Interviewer: The site has a tryptophan at the end of a helix, just before a loop running histidine, arginine, glycine, threonine. What protein is this?

Designer: It is the FAD assembly factor SdhE from Alphaproteobacteria, and the binder is an antibody Fv. The structures and every effect on binding discussed here are computed predictions, not measurements.

Interviewer: The target sequence is: MYIINNIGFFMKNEFQNKLIYRSWHRGTKELDLILGNFIENNISSMKEEEIKLYEELLASEDPEIYNWIVKLENSPNKSLDILIKKIRSYLQSNNIDVLN

The starting design, numbered sequentially along each chain, is: VH: QVQLQESGPGLVKPSETLSLTCTVSGGSISSSGYSWGWIRQPPGKGLEWIGSIVNLEFTLYNPSLKSRVTISVDTSKNQFSLKMNSMTAADTAVYYCARAGGYQEYNGYQYPIDYFDYWGQGTLVTVSS VL: QSALTQPPSVSGAPGQRVAISCTGSSANLRDGSYVHWYQQLPRTAPKLLIYGNDERASGVPDRFSGSQSGTSASLVITGLQPEDEADYFCQSLDSRLDAQVFGTGTKVTVL

Structure prediction before any mutation:
């Protein structure tokens, strides 16, 4: 059973459930694992403003998102850069290695 | 084994609303982890995804059709439905319902992927006066 | 809605190898993308053939194989048989639009 379908589903609204779905369905293995793991394990502790910022991140081009998180490039948006650093920190602290 | 069957009218007048129903048998539409979708194919042409209801919780729609499409579910009848407003000749197609779901493993992790593993037979809908 | 680009047709004699390309943009098909393939026999519904680039669906013979690299994916049929004459469609996800995208379709003709 997918994590997206069990752990947090009963505790979240339709908007958050869709956001978790979108995070797991970027269409590439690396981004799916990066974003899906992050949001599923952090969404319940994120403030509304941070969740909206995460939605803005998902609206960015996937190659850019990948470059910011994996290739350590800075985004042109300061608010997004803070969130991206949180994502990187989460991946490091949980030893999530999605590279070949 | 899960089976899907489309039902509804084969002829719709221009500007009117199409209503189709997909009946699921051999399994429950309420089973977690699946999406239930509609795909259409104009005669002699390719496949176009219309939309899906994901895990019975929210819908996703093809952006080019979103303004006139609604997908709904009736769990008591084990059915999901398509409603498409403002039909035109360009909407003449075979309409399929299908189930999506599954997962794939990468680097020891499992993650969801969406492929359509069971399809209905399809039903031709003609838009003509 | 954009479609993935496939050649309109390919052909081969029985026993031969044919390959079908599926080309997208960085928005819907890039390194690491998952591409699925469907076979559609005349006047029938599509049937899942390959999922996740290279996994065969249940009951699919091993002469069907898939791969993905760059902005392209490929379905290969070796040992072509008369019953392989069908239309073949690729599919991927456009994550910007949250939309499933199918290829334009390829008719395989067995000579």
């Amino acid at each position: 059973m997918y994590i997206i379908n069990n752990i947090g589903f009963f505790m979240k609204n339709e908007f958050q459930n869709k956001l978790i779905y979108r995070s797991w369905h970027r269409g590439t293995k690396e981004l799916d694992l990066i974003l899906g793991n992050f949001i599923e394990n952090n969404i319940s502790s994120m403030k509304e403003e941070e969740i909206k910022l995460y939605e803005e991140l998902l609206a960015s081009e996937d190659p850019e998102i990948y470059n910011w998180i994996v290739k350590l490039e800075n985004s042109p948006n300061k608010s997004l850069d803070i969130l991206i650093k949180k994502i990187r920190s989460y991946l490091q602290s949980n030893n999530i290695d999605v590279l070949n | 084994q899960v089976q899907l069957q489309e039902s509804g009218p084969g002829l719709v007048k221009p500007s009117e609303t199409l209503s189709l129903t997909c009946t699921v048998s051999g399994g429950s539409i309420s089973s977690s982890g699946y999406s239930w979708g509609w795909i259409r194919q104009p005669p002699g042409k390719g496949l176009e995804w219309i939309g899906s209801i994901v895990n019975l919780e929210f819908t996703l729609y093809n952006p080019s059709l979103k303004s006139r499409v609604t997908i709904s579910v009736d769990t008591s009848k084990n059915q999901f439905s398509l409603k498409m407003n403002s039909m035109t000749a360009a909407d003449t197609a075979v309409y399929y319902c299908a189930r999506a779901g599954g997962y794939q493993e990468y680097n020891g992790y499992q993650y969801p992927i969406d492929y359509f593993d069971y399809w209905g037979q399809g039903t031709l809908v003609t838009v003509s006066s | 809605q954009s479609a993935l680009t496939q050649p309109p047709s390919v052909s081969g004699a029985p026993g031969q190898r044919v390959a079908i390309s599926c080309t997208g943009s960085s928005a819907n098909l890039r390194d690491g993308s998952y591409v699925h393939w469907y076979q559609q026999l005349p006047r029938t519904a599509p049937k899942l053939l390959i999922y996740g680039n290279d996994e065969r669906a249940s009951g699919v013979p091993d002469r069907f194989s898939g791969s993905q690299s760059g902005t392209s994916a490929s379905l290969v049929i070796t040992g072509l048989q008369p019953e392989d004459e069908a239309d073949y469609f690729c599919q991927s996800l456009d994550s910007r639009l949250d939309a499933q995208v199918f290829g334009t379709g390829t008719k395989v003709t067995v000579l």

How do they meet?

Designer: That tryptophan, target W24, lies against heavy-chain Y111 and P112 of CDR-H3. CDR-H2 covers the target helix bearing Y21, while the light chain meets the target's H25 to K29 loop and its charged R22, E61 and D62.

Interviewer: The opening round is heavy-chain N55W/F58Y, in CDR-H2. What happens?

Designer: The pair is expected to hurt. N55 has no steady contact, whereas F58 rests on target E14, N17, K18 and Y21. The variant has no reliable predicted pose, so its contacts cannot explain the loss. The starting design remains the running best.

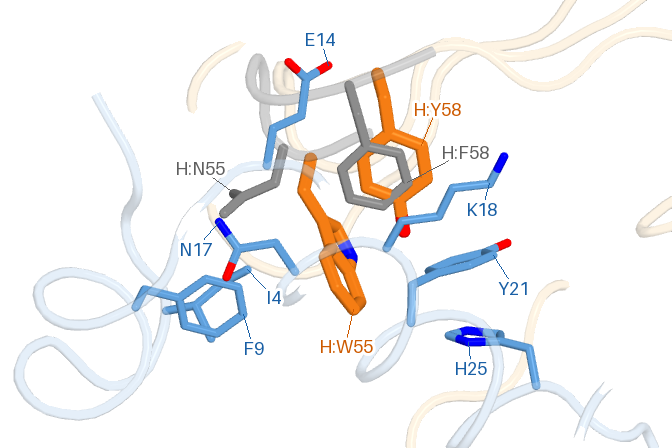
Heavy-chain N55W/F58Y near target N17, K18 and Y21, with old side chains gray, new ones orange and target residues blue. Throughout, dashed lines are the polar contacts of just the one model drawn; the text goes by what most predictions agree on, which may be fewer bonds.

Interviewer: What about light-chain Y34R, in CDR-L1?

Designer: No real change is expected. Arginine keeps the backbone hydrogen bond and packing with target G27, gives up the ring's packing on T28 and K29, and forms a salt bridge with target D32. The charge pairing may offset the lost packing. Tyrosine stays.

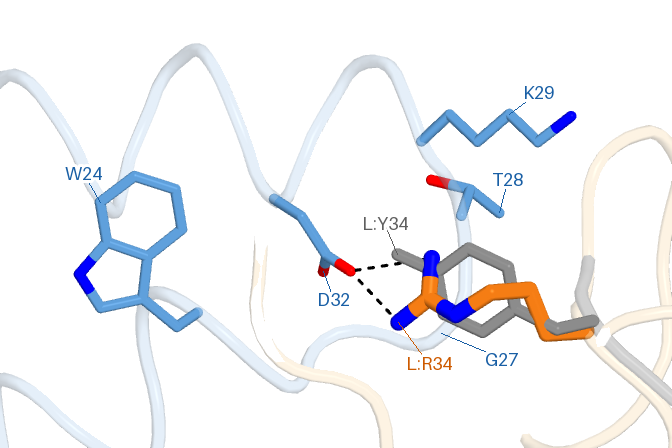
Light-chain Y34R with target G27, T28, K29 and D32.

Interviewer: And heavy-chain N55W alone?

Designer: It is expected to make little difference and is not kept. Tryptophan reaches target Y21, but heavy-chain L60 loses target K18 and heavy-chain Y111 loses target K29. This suggests that the earlier pair's trouble comes from F58Y or from the combination.

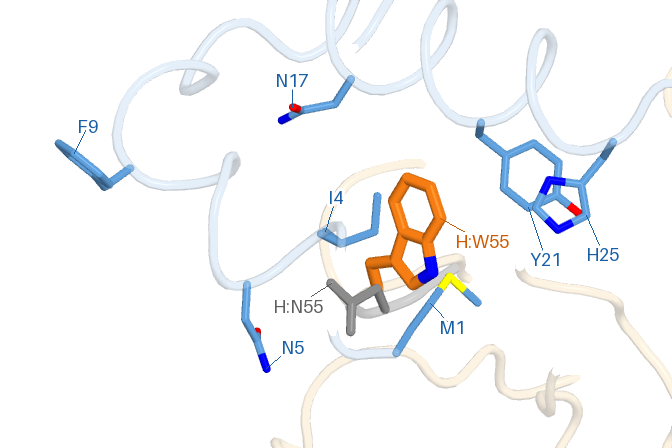
Heavy-chain N55W with target F9, N17 and Y21.

Interviewer: How does heavy-chain E57L with light-chain G32R fare?

Designer: Predicted binding stays about level. E57 only grazes the target, while leucine settles against target N17. In CDR-L1, arginine trades glycine's backbone hydrogen bond to target K29 for packing and a salt bridge with target E30. The separate effects are unknown, and neither replacement is adopted.

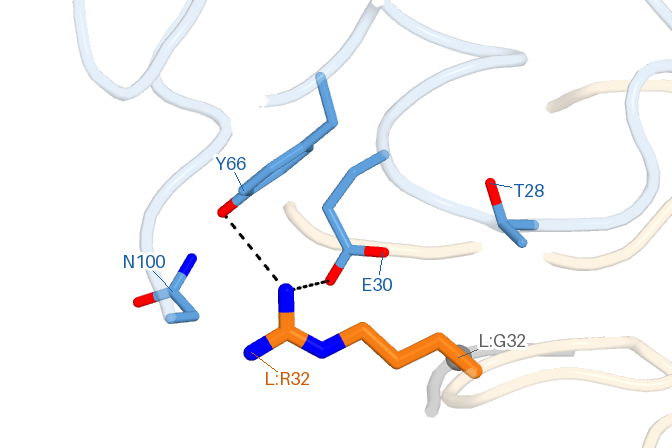
Light-chain G32R with target T28 and E30.

Interviewer: Take heavy-chain G101D with light-chain L93F.

Designer: That is expected to hurt badly, and both are dropped. G101 in CDR-H3 has no stable contact, and L93 in CDR-L3 leans on target H25. Added charge or bulk might disturb these loops, but the variant has no dependable pose to show which, if either, is responsible.

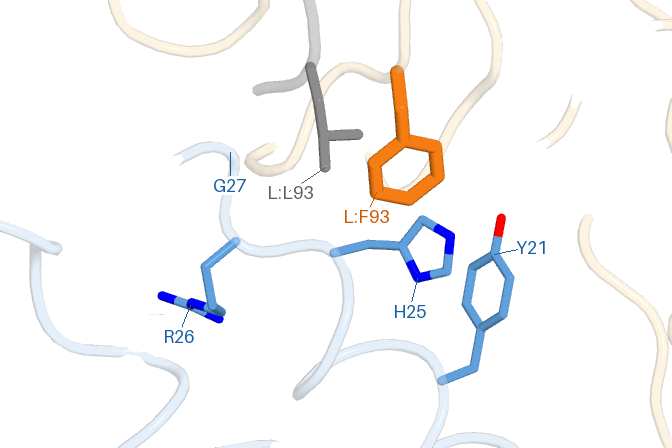
Light-chain L93F with target H25, R26 and G27.

Interviewer: What does heavy-chain Y106W do in CDR-H3?

Designer: It is expected to help, and it becomes the running best. Tyrosine packs against target K29 and L33 and hydrogen-bonds to E30 and the V98 backbone. Tryptophan gives up those bonds but keeps the packing and extends it to target V98 and N100. I infer that this patch suits a broad ring better than a hydroxyl.

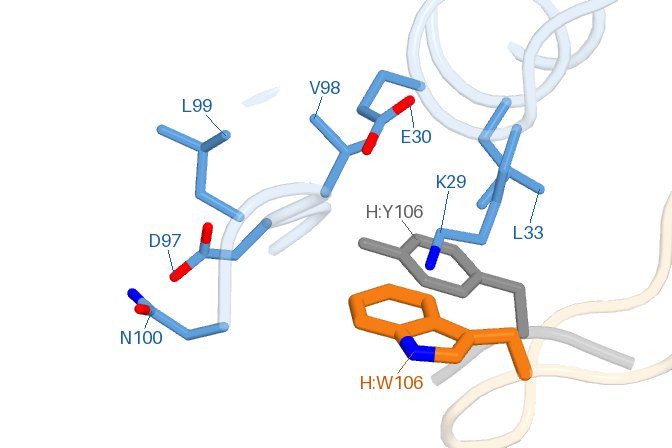
Heavy-chain Y106W with target K29, L33, V98 and N100.

Interviewer: On that background, what about light-chain R30F/D98W?

Designer: Together they are expected to hurt, so neither is kept. Phenylalanine still lies against target T28, D62 and P63, and tryptophan against target R22. However, the salt bridges from light-chain R30 to target D62 and from light-chain D98 to target R22 vanish. Packing appears to be a poor substitute for charge here, though the two losses cannot be separated.

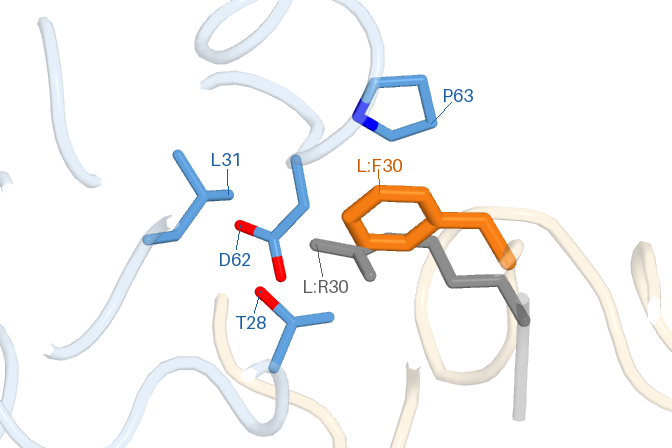
Light-chain R30F with target T28, D62 and P63.

Interviewer: And heavy-chain S32L with light-chain S95T?

Designer: These are expected to hurt, leaving the running best as it is. Neither serine nor leucine at that CDR-H1 position holds a contact. In CDR-L3, threonine still touches target R26 but lacks serine's hydrogen bond to target D62, perhaps because its methyl group misaligns the hydroxyl. Hydrogen bonds also shift in CDR-L1, so the cause is uncertain.

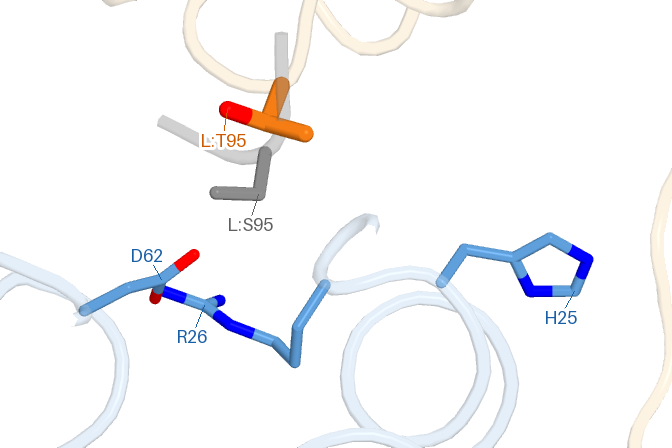
Light-chain S95T with target R26 and D62.

Interviewer: What comes of heavy-chain S32R/Y109R?

Designer: This round is expected to help, and both join the running best. R32 reaches target N6, where serine had no lasting contact. In the preceding design, Y109 packs on target L33 and I96 and bonds to the backbone of N95 and D97. Arginine keeps I96 and bonds to the target's N94 backbone instead. A long hydrogen-bond donor plausibly suits this helix end, but neither replacement can take the credit alone.

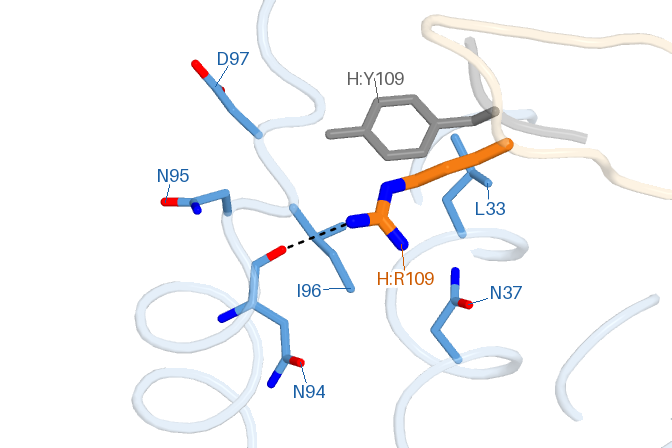
Heavy-chain Y109R with target L33, N94, I96 and D97.

Interviewer: Now heavy-chain L60I/N107R?

Designer: They are expected to help, and both are carried forward. Isoleucine sits on target Y21 as leucine does. N107 has no steady partner, but arginine packs against target D97, forms a salt bridge with it, and hydrogen-bonds to the backbone of D97 and L99. That grip on the target's tail is the likelier explanation, although it is not isolated.

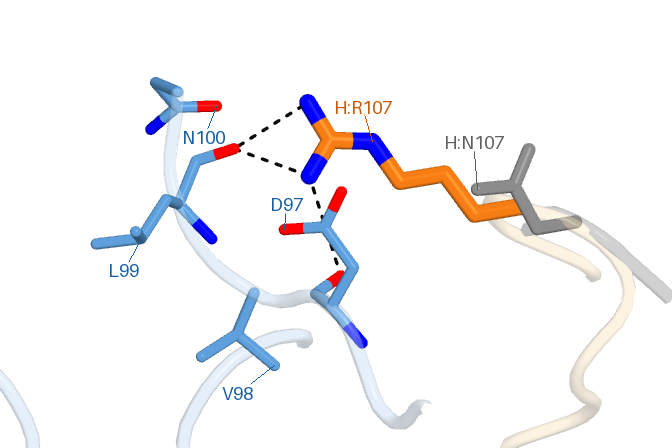
Heavy-chain N107R with target D97, V98 and L99.

Interviewer: What of heavy-chain S35D, in CDR-H1?

Designer: It is expected to hurt. Serine makes no regular contact, aspartate merely brushes target Y21, and heavy-chain R107 loses its packing on target D97. A carboxylate with no charged partner may be costly near the interface. Serine stays.

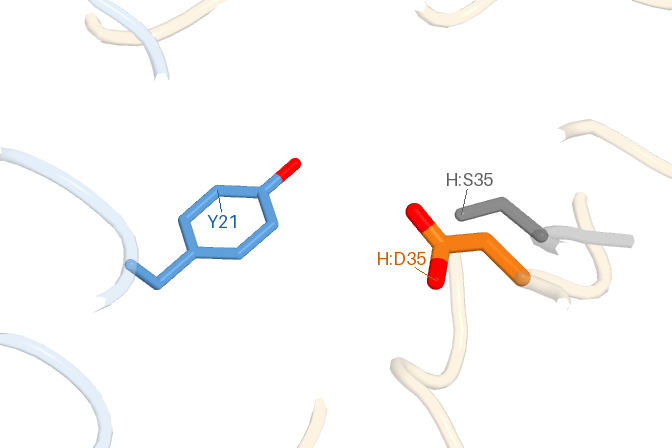
Heavy-chain S35D with target Y21.

Interviewer: And heavy-chain S35D/F58T?

Designer: That too is expected to hurt, and is set aside. The aspartate finds no partner, and threonine retains only target K18 from phenylalanine's patch of E14, N17, K18 and Y21. Since S35D is unfavorable alone, the loss cannot be pinned on F58T.

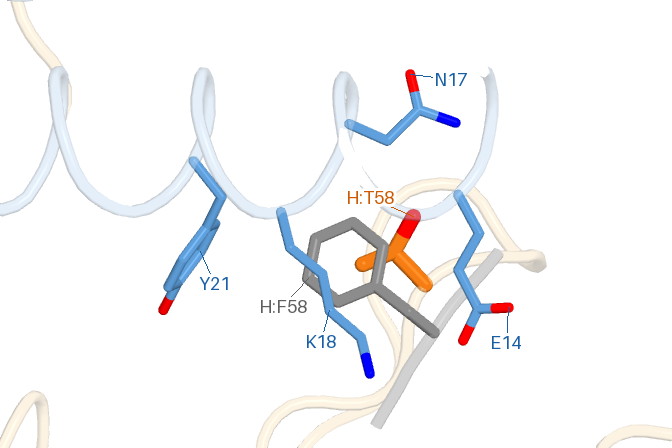
Heavy-chain F58T with target E14, N17, K18 and Y21.

Interviewer: How about light-chain G32P?

Designer: It is expected to hurt severely, so glycine remains. The backbone hydrogen bond to target K29 goes, proline makes no steady contact, and light-chain R30 slips off target T28. Proline restricts the backbone and has no amide hydrogen, but the arginine variant also lacks that bond without a net penalty, so the bond alone is an incomplete explanation.

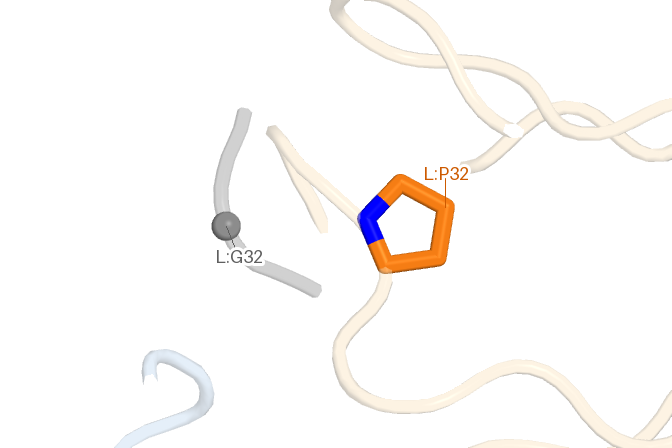
Light-chain G32P, with the old binder laid onto the new pose and no target residue close enough to draw.

Interviewer: What happens with heavy-chain N55L/F58T?

Designer: The expected effect is roughly neutral, and the running best stands. Threonine again touches only target K18, while leucine gains target M1 and heavy-chain Y103 picks up target I4. Those contacts may compensate, or the phenylalanine may matter less than its broad footprint suggests.

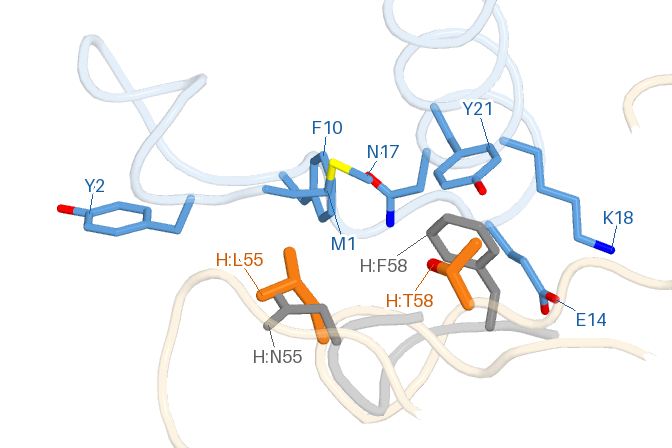
Heavy-chain N55L/F58T with target M1, K18 and Y21.

Interviewer: And light-chain Y34Q?

Designer: Glutamine is expected to hurt and is not kept. In the running best, tyrosine packs on target G27, T28 and D32 and hydrogen-bonds to D32. Glutamine makes only a backbone bond to G27, and light-chain G32 loses its bond to target K29. Arginine, tolerated on the earlier background, reaches target D32, so this position may need either a ring's packing or a hold on that aspartate.

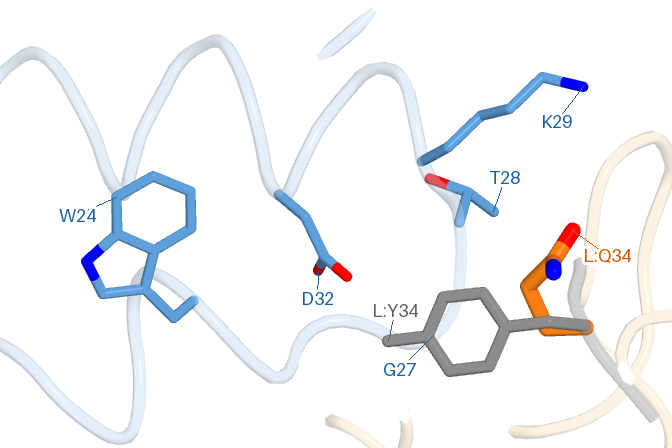
Light-chain Y34Q with target G27, T28 and D32.

Interviewer: What does light-chain G32T do?

Designer: It is expected to hurt a great deal, and glycine stays. Threonine gives up the backbone bond to target K29, yet packs against target T28, K29 and E30 and hydrogen-bonds to E30. The interface looks richer, so the contacts do not explain the result.

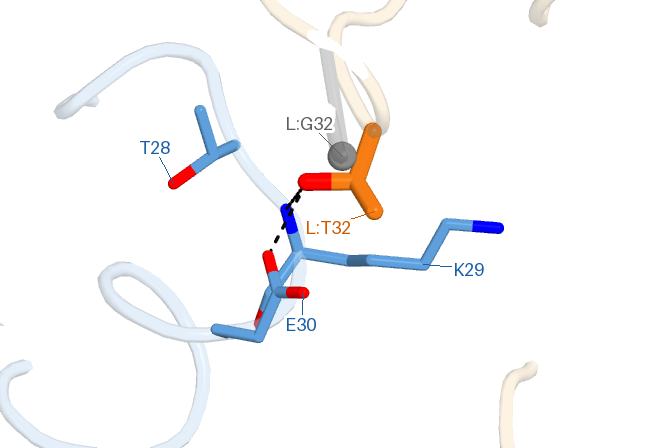
Light-chain G32T with target T28, K29 and E30.

Interviewer: And light-chain G32S?

Designer: Even serine is expected to hurt heavily, and it is dropped. It keeps the backbone bond to target K29 and adds a hydrogen bond to E30, so again the contacts give no answer. The loop may prefer a backbone shape that glycine adopts easily. If so, the arginine variant must recover the cost, perhaps through its salt bridge or its accompanying replacement.

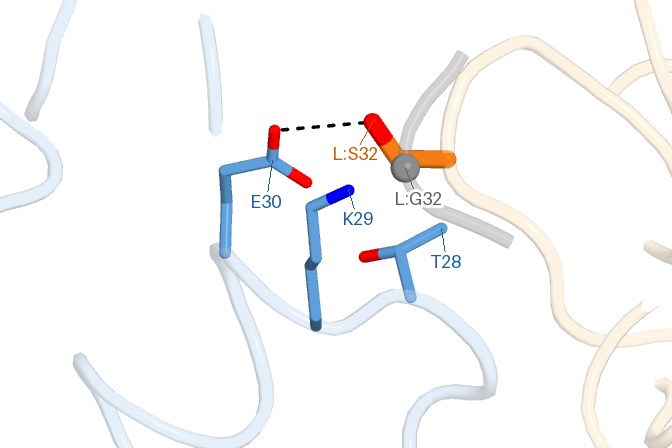
Light-chain G32S with target K29 and E30.

Interviewer: What about heavy-chain N55L with light-chain D31S?

Designer: Predicted binding hardly moves, and neither is adopted. Leucine finds a hydrophobic partner in target F9, which asparagine lacks. In CDR-L1, serine skims target T28 and E30 just as aspartate does. Once more, a new contact from heavy-chain position 55 brings no evident gain.

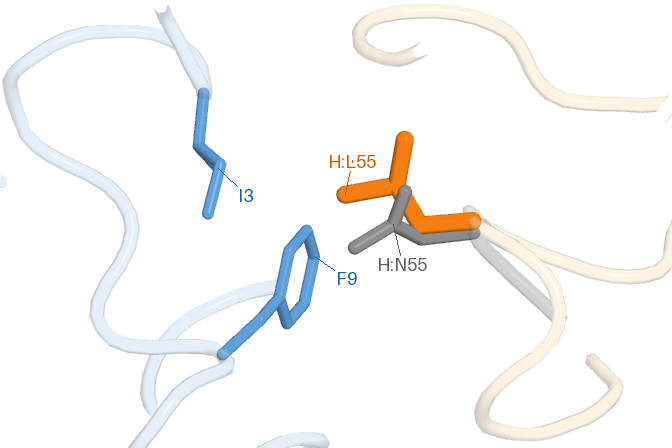
Heavy-chain N55L with target I3 and F9.

Interviewer: Which design is best overall?

Designer: The one with heavy-chain S32R/L60I/Y106W/N107R/Y109R and the original light chain. It has a confident modelled interface and is predicted to bind far better than the start. Its sequence is: VH: QVQLQESGPGLVKPSETLSLTCTVSGGSISSRGYSWGWIRQPPGKGLEWIGSIVNLEFTIYNPSLKSRVTISVDTSKNQFSLKMNSMTAADTAVYYCARAGGYQEWRGRQYPIDYFDYWGQGTLVTVSS VL: QSALTQPPSVSGAPGQRVAISCTGSSANLRDGSYVHWYQQLPRTAPKLLIYGNDERASGVPDRFSGSQSGTSASLVITGLQPEDEADYFCQSLDSRLDAQVFGTGTKVTVL

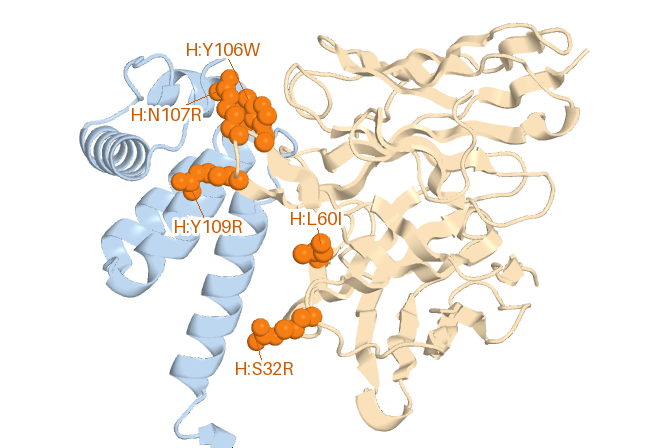
The whole final complex, with the target pale blue, the binder pale orange and side chains that differ from the start as orange spheres.

Interviewer: So what does this target want from a binder?

Designer: In CDR-H3, the predictions favor a broad aromatic at heavy-chain 106, against target K29, E30, L33 and V98. They also favor designs with arginines at heavy-chain 107 and 109, holding target D97 and the nearby backbone, though each arrives with a second replacement. Heavy-chain Y111 and P112 cover target W24, and the hydrophobic heavy-chain V54, F58 and I60 cover target Y21. Their individual importance is unsettled.

On the light chain, they favor keeping the charge pairs of R30, R96 and D98 with target D62, E61 and R22, respectively, along with S95 as a hydrogen-bond partner for target D62. Light-chain 32 is best left as glycine, and light-chain 34 suits tyrosine, with arginine tolerated in the starting design.

They argue against proline, threonine or serine at light-chain 32, glutamine at light-chain 34, aspartate at heavy-chain 35, and exchanging the light-chain R30 and D98 salt bridges for aromatics. Extra contacts alone are no guarantee of better predicted binding, and every improving round here includes a replacement in CDR-H3 that engages the target's C-terminal tail.